The target is an ImmA/IrrE family metallo-endopeptidase from Sporolactobacillus.

Target sequence: MSSRIDQIVAAHIKRFKTNDPFKIAAANNIMVKFWTFSNNEVFGIYRYERRNRFVFINRNLPISQQIFTCGHEVFHALYHTRMNTLFLSKNTLYPVGRFEREASEYSTKLLLYGISKNSDMTKESVCKEYGIPYEMQQYM

Starting binder: DSEKEFFVSLLREKGLLDIAGLPRTGASPEQVRALREFADTSPSFDEFLERIEENPSLRSFIDRFLSQ

Every structure and binding effect described here is a computed prediction, and none has been measured.

## Mutant 1

Q: Is E3Q/F7Q/L49M/S67R something I'd regret ordering, binding-wise?

A: Probably; predicted binding gets far worse, and no reliable complex emerges. In the starting binder, E3 forms a salt bridge with target K33, F7 rests on target F56, L49 lies against target K33, W35 and F56, and S67 grazes target F37. Losing a charge pair and an aromatic contact could both hurt, but the four changes cannot be separated.

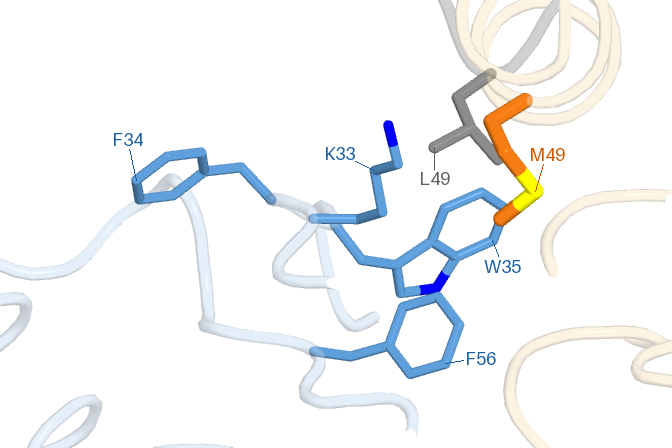
L49M near target K33, W35 and F56, with the old side chain gray, the new one orange and target residues blue. The close-ups each come from a single predicted structure, whose polar contacts are dashed; a bond that most other predictions lack is treated as absent in the text.

## Mutant 2

Q: What happens to binding in the F6K variant?

A: It likely goes up. In helix 1, F6 touches target M31, E49, R50, N52 and F54 and makes a backbone hydrogen bond to R50. Lysine keeps only M31 and N52, while binder F7 and F45 now reach target F54. A slimmer side chain may let these neighbours settle better. F6K is carried forward.

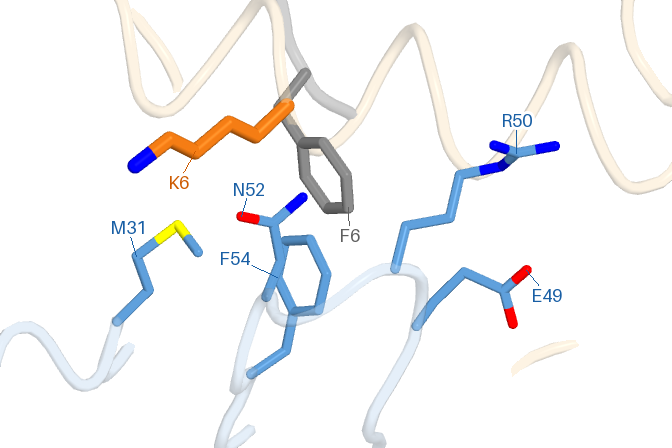
F6K beside target M31, E49, R50, N52 and F54.

## Mutant 3

Q: Rank R59I against the running best: which binds the target more strongly?

A: The running best does, by prediction. Binder R59, in helix 5, lies against target T36 and hydrogen-bonds to its backbone. Isoleucine only brushes target W35, T36 and S38. Its short, nonpolar side chain cannot supply that bond, which may explain the drop.

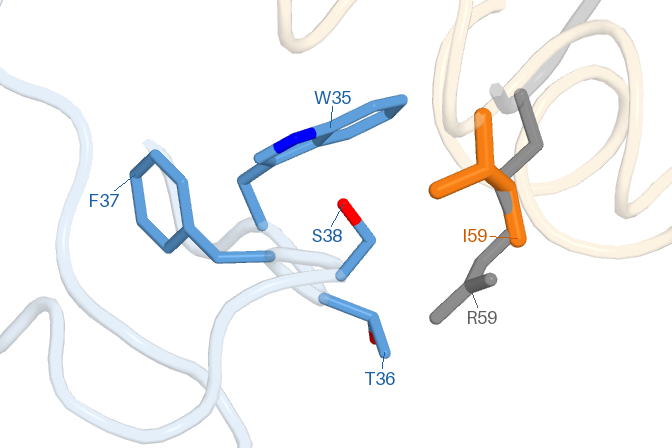
R59I beside target W35, T36 and S38.

## Mutant 4

Q: Does the L49W variant represent an improvement in binding to the target?

A: No, a predicted regression. Binder L49, in helix 4, sits on target K33, W35 and F56. Tryptophan keeps the two aromatic contacts and adds a hydrogen bond to the backbone of target F34, but loses K33. Binder F45 also comes away from target F54 and F56, suggesting that the large ring disturbs the packing around it.

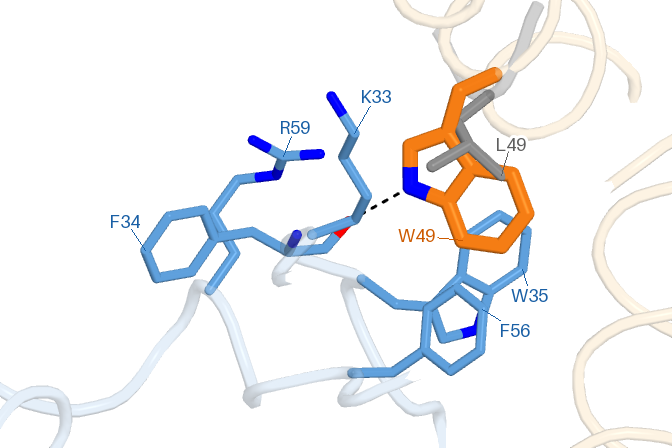
L49W among target K33, F34, W35 and F56.

## Mutant 5

Q: Claim: the E13D/L49Y/R59N/D63H variant and the running best bind the target about equally. True or false?

A: False; the variant is predicted to bind far worse and has no dependable pose. The changes affect E13's salt bridge with target R50, L49's hydrophobic seat, R59's bond to the target T36 backbone, and D63's hydrogen bonds to target W35 and S38. Tyrosine may crowd binder position 49 as tryptophan seems to, but no single change can be blamed.

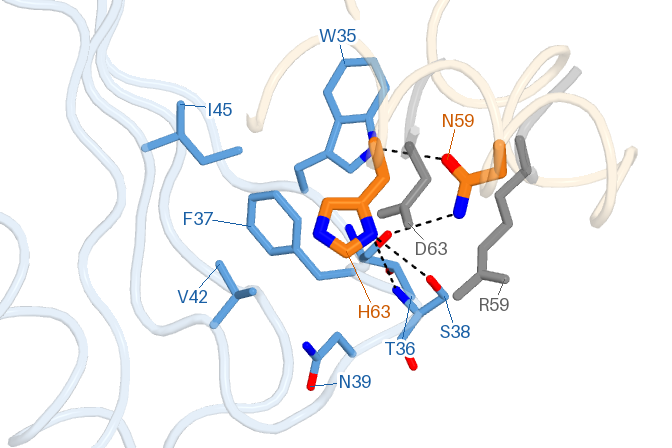
D63H and R59N near target W35, T36, F37 and S38.

## Mutant 6

Q: Would I regret ordering K6R/E13L/L49V/E53K?

A: Probably; modelled binding falls sharply, leaving no trustworthy arrangement. E13L removes the acid paired with target R50, and E53K puts a positive charge where glutamate pairs with target R59. L49V shortens a side chain resting on target W35 and F56, while K6R alters the contact with target M31 and N52. Their individual costs are unknown.

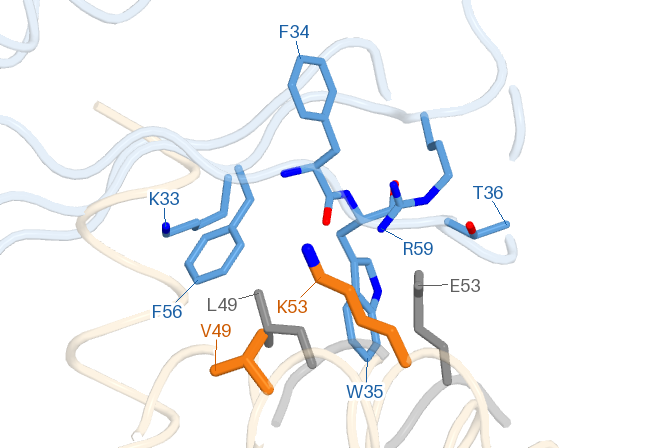
E53K and L49V, laid onto the earlier design's pose, near target K33, W35, T36, F56 and R59.

## Mutant 7

Q: What happens to binding in the Q68Y variant?

A: It likely stays put. Q68, the binder's last residue, makes a backbone hydrogen bond to target R47, whereas tyrosine hardly meets that residue. This end of the chain appears to contribute little. The running best keeps Q68.

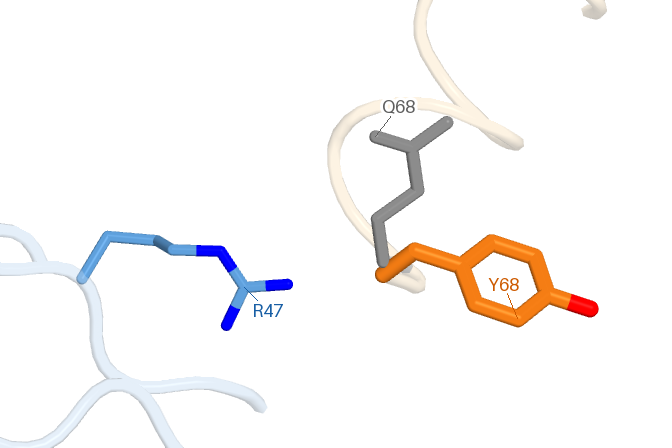
Q68Y beside target R47.

## Mutant 8

Q: Rank E53M against the running best: which binds more strongly?

A: Neither; they look equivalent in the prediction. In helix 4, E53 rests on target W35, hydrogen-bonds to target T36 and forms a salt bridge with target R59. Methionine retains only the W35 contact, but binder E50 takes over the salt bridge, which may offset the loss. E53 stays.

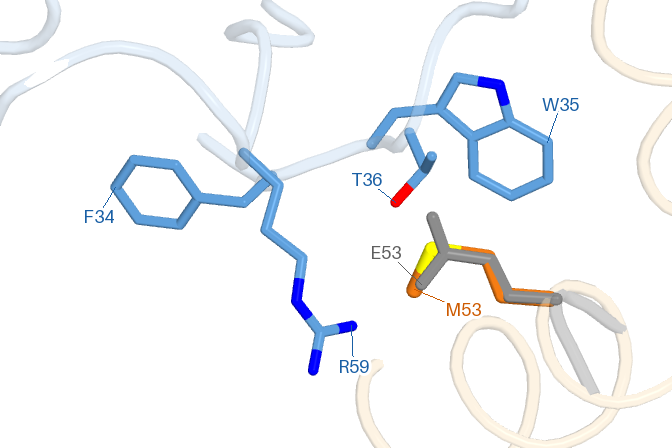
E53M near target W35, T36 and R59.

## Mutant 9

Q: Does the R59Q variant represent an improvement in binding?

A: Yes, a predicted improvement. Like arginine, glutamine hydrogen-bonds to the backbone of target T36, but it leans on target W35 instead of T36. Together with the isoleucine result, this suggests that binder position 59 suits a hydrogen-bonding side chain and needs no charge. R59Q joins F6K in the running best.

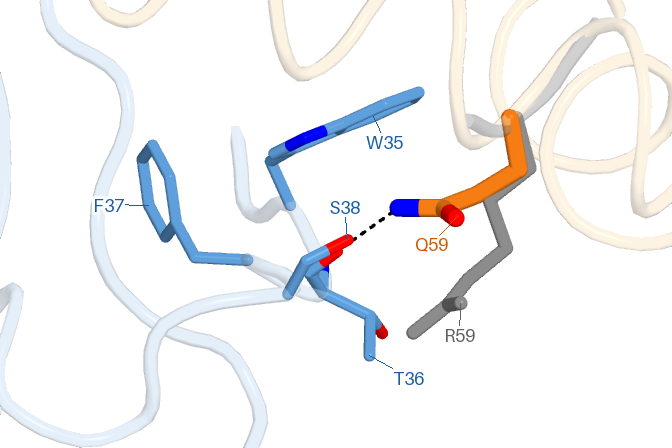
R59Q beside target W35, T36 and S38.

## Mutant 10

Q: Claim: the E3K variant and the running best bind about equally. True or false?

A: False; computed binding is far worse, with no credible docked structure. Near the start of helix 1, E3 touches target M31 and pairs with target K33. Lysine would set one positive charge against another, so repulsion in place of a salt bridge is the likely cause.

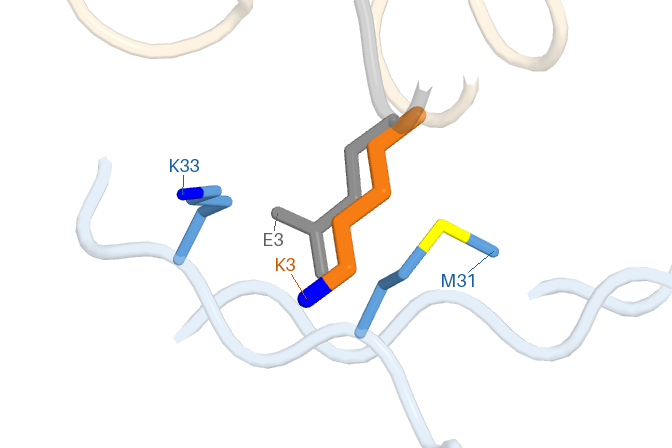
E3K near target M31 and K33.

## Mutant 11

Q: Is I52Y an order I'd come to regret?

A: Probably; predicted binding gets far worse, and the binder finds no convincing position. Binder I52, in helix 4, is one of several side chains surrounding target W35. Tyrosine's larger, rigid ring may not fit there, or may disrupt the binder's own packing.

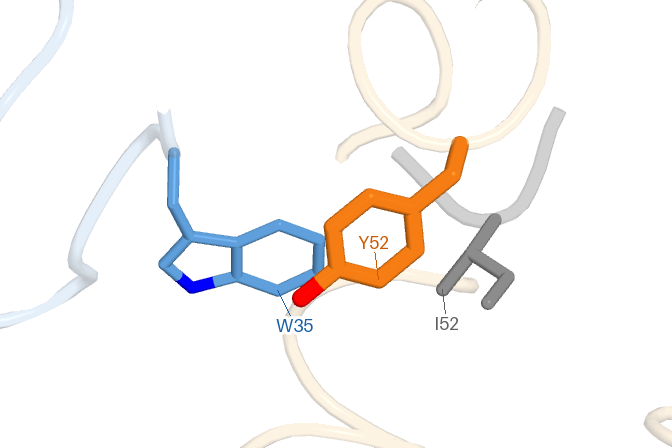
I52Y, laid onto the earlier design's pose, beside target W35.

## Mutant 12

Q: What happens to binding in the L10K variant?

A: It likely goes down a long way, and no reliable complex is predicted. In helix 1, L10 lies against target E49 and F54. Although lysine could in principle pair with E49, this spot seems to need a nonpolar side chain over F54, where sheltering a charge from water would be costly.

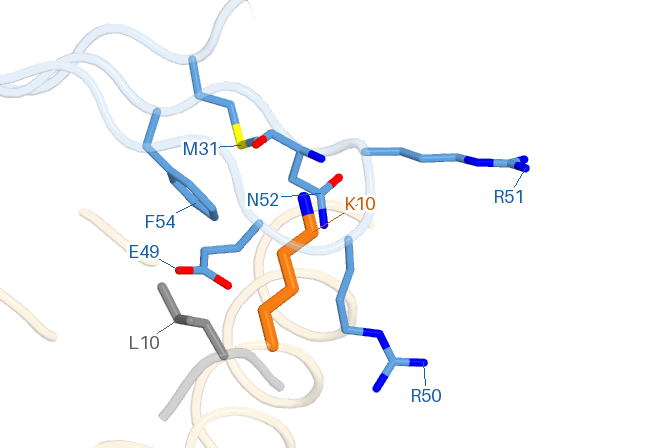
L10K, laid onto the earlier design's pose, near target E49, R50 and F54.

## Mutant 13

Q: Rank K6L against the running best: which binds more strongly?

A: Neither; the two are modelled as equivalent. Binder K6 touches target M31 and N52, and leucine keeps just M31. Lysine's advantage over phenylalanine therefore probably owes more to shape than to charge. K6 is retained.

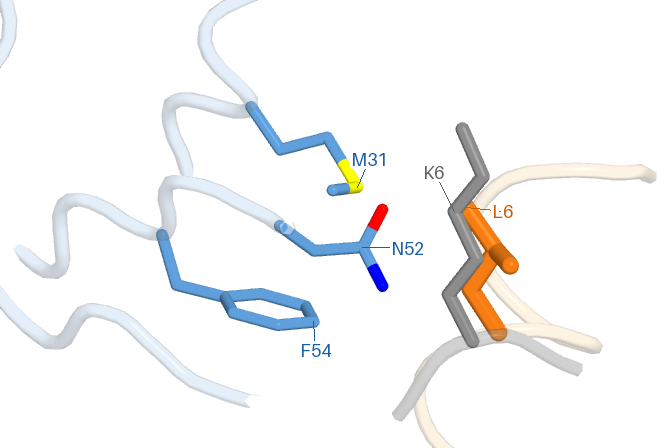
K6L beside target M31, N52 and F54.

## Mutant 14

Q: Does the L10V variant improve binding to the target?

A: Yes, according to the prediction. Valine preserves leucine's contacts with target E49 and F54 and adds target R50. Binder S9 also gains a hydrogen bond to R50, and binder Q59 one to target S38. A smaller residue that is still nonpolar may let helix 1 sit more snugly. L10V is carried forward.

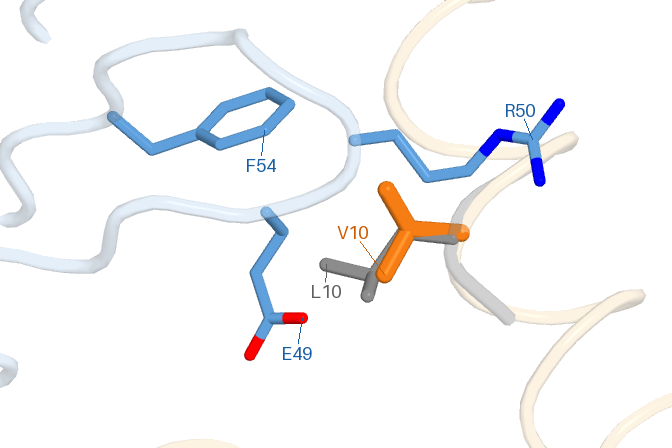
L10V against target E49, R50 and F54.

## Mutant 15

Q: Claim: E13L/E53F/L66K/S67T and the running best bind about equally. True or false?

A: False; the variant is expected to bind far worse, and its placement is uncertain. It removes the acids that pair with target R50 and R59, and alters S67, which only skims target F37. It also puts a charge where binder L66 covers target W35 and F56. That is a plausible source of trouble, though L66K is not tested alone.

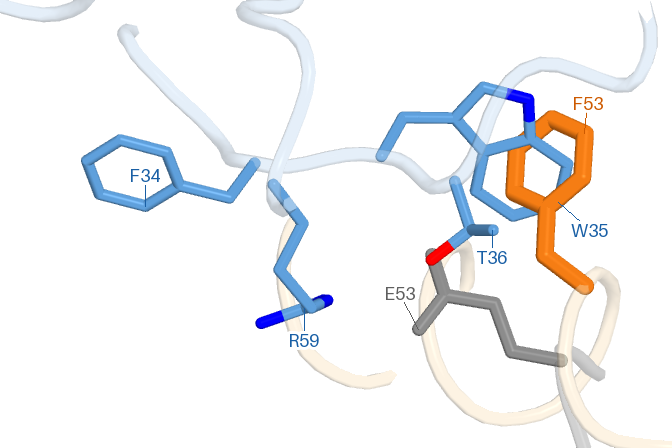
E53F, laid onto the earlier design's pose, near target W35, T36 and R59.

## Mutant 16

Q: Would I regret ordering K6F/V10L/Q59R/I62L?

A: Probably; predicted binding is far worse. Binder F6 recovers its broad contacts, but L10 loses target R50, binder R59 lacks glutamine's bonds to target T36 and S38, and binder F45 leaves target F54 and F56. L62 touches target W35 just as isoleucine does. Three of these changes undo earlier gains, so the drop says little about I62L itself.

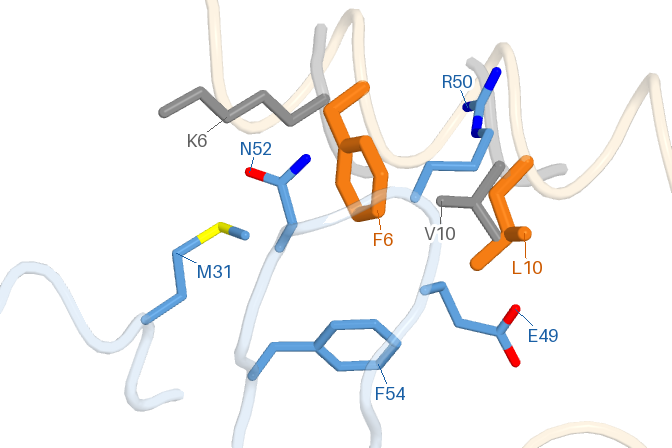
K6F and V10L near target M31, E49, R50, N52 and F54.

## Mutant 17

Q: What happens to binding in the S9Q/E50W/E53W/L66Y variant?

A: It likely falls steeply, with no well-defined complex. In the running best, S9 hydrogen-bonds to target R50, E53 pairs with target R59 while E50 sits at its fringe, and L66 covers target W35 and F56. Removing both acids leaves neither to partner that arginine, and three new aromatic side chains may crowd the surface. These effects cannot be told apart.

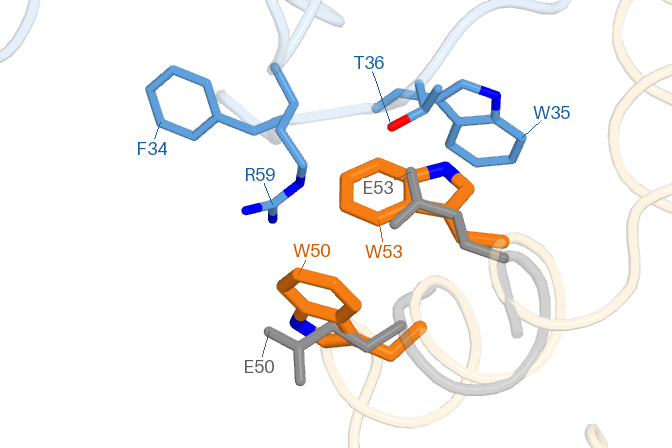
E53W and E50W near target W35, T36 and R59.

## Mutant 18

Q: Rank S9A/E13D/I62M/D63T against the running best: which binds more strongly?

A: The variant appears stronger in the prediction. Binder A9 rests against target R50 in place of serine's hydrogen bond, and D13 keeps the salt bridge to R50. M62 takes over isoleucine's contact with target W35. T63 retains the hydrogen bond to W35 and the contact with target F37, but gives up aspartate's bonds to target S38. The contacts do not explain the gain, and no change can be credited alone. All four are carried forward.

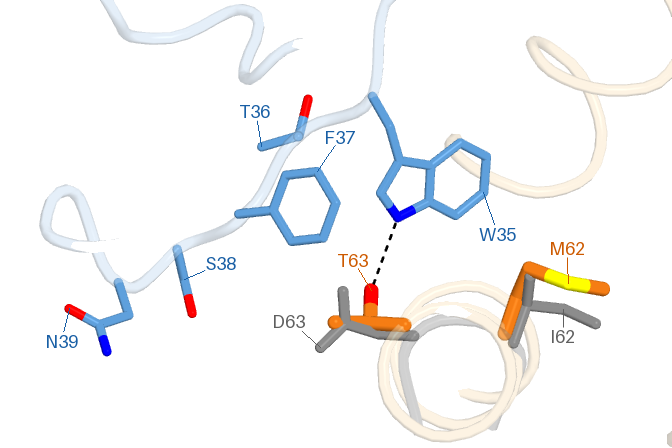
D63T and I62M near target W35, F37 and S38.

## Mutant 19

Q: Does the K6R variant represent an improvement in binding?

A: No; predicted binding is neither better nor worse. Arginine touches target M31 and N52 just as lysine does, consistent with a position that accepts several non-aromatic side chains. K6 stays.

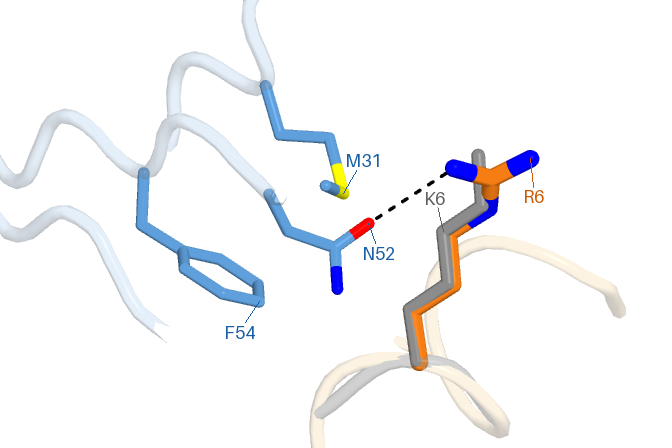
K6R beside target M31, N52 and F54.

## The overall best

Mutant 18 is the overall best, carrying F6K/S9A/L10V/E13D/R59Q/I62M/D63T relative to the start. It is predicted to bind far better than the starting binder, with a confidently modelled interface.

Final binder: DSEKEKFVAVLRDKGLLDIAGLPRTGASPEQVRALREFADTSPSFDEFLERIEENPSLQSFMTRFLSQ

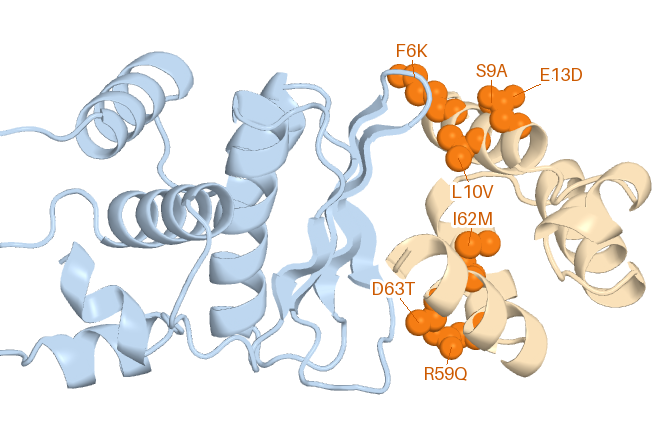
The final complex, with the target pale blue, the binder pale orange and side chains that differ from the start as orange spheres.

## What this target wants

The predictions favor close-fitting hydrophobic cover for the target's strand residues W35, F54 and F56. Binder L49, I52, M62 and L66 surround W35, while F7, V10 and F45 cover F54, and F7, L49 and L66 meet F56. Moderate size does best where it is tested singly: leucine over tryptophan at binder position 49, isoleucine over tyrosine at 52, and valine over leucine at 10. At binder position 6, lysine is preferred to phenylalanine, and leucine and arginine do about as well as lysine.

Around this patch, the predictions favor acids facing the target's positive residues. Binder E3 and D46 pair with target K33, D13 with target R50, and E53 with target R59. Of these, E3 has the clearest support, while E53 seems replaceable when binder E50 can step in. Binder position 59 does best with glutamine, which bonds to the backbone of target T36, and binder T63 supplies a hydrogen bond to target W35.

The changes to avoid, on these predictions, are lysine at binder positions 3 or 10, bulky aromatics at 6, 49 or 52, and isoleucine at 59. Extra contacts at one position are no guarantee of stronger predicted binding, particularly when neighbouring residues lose theirs.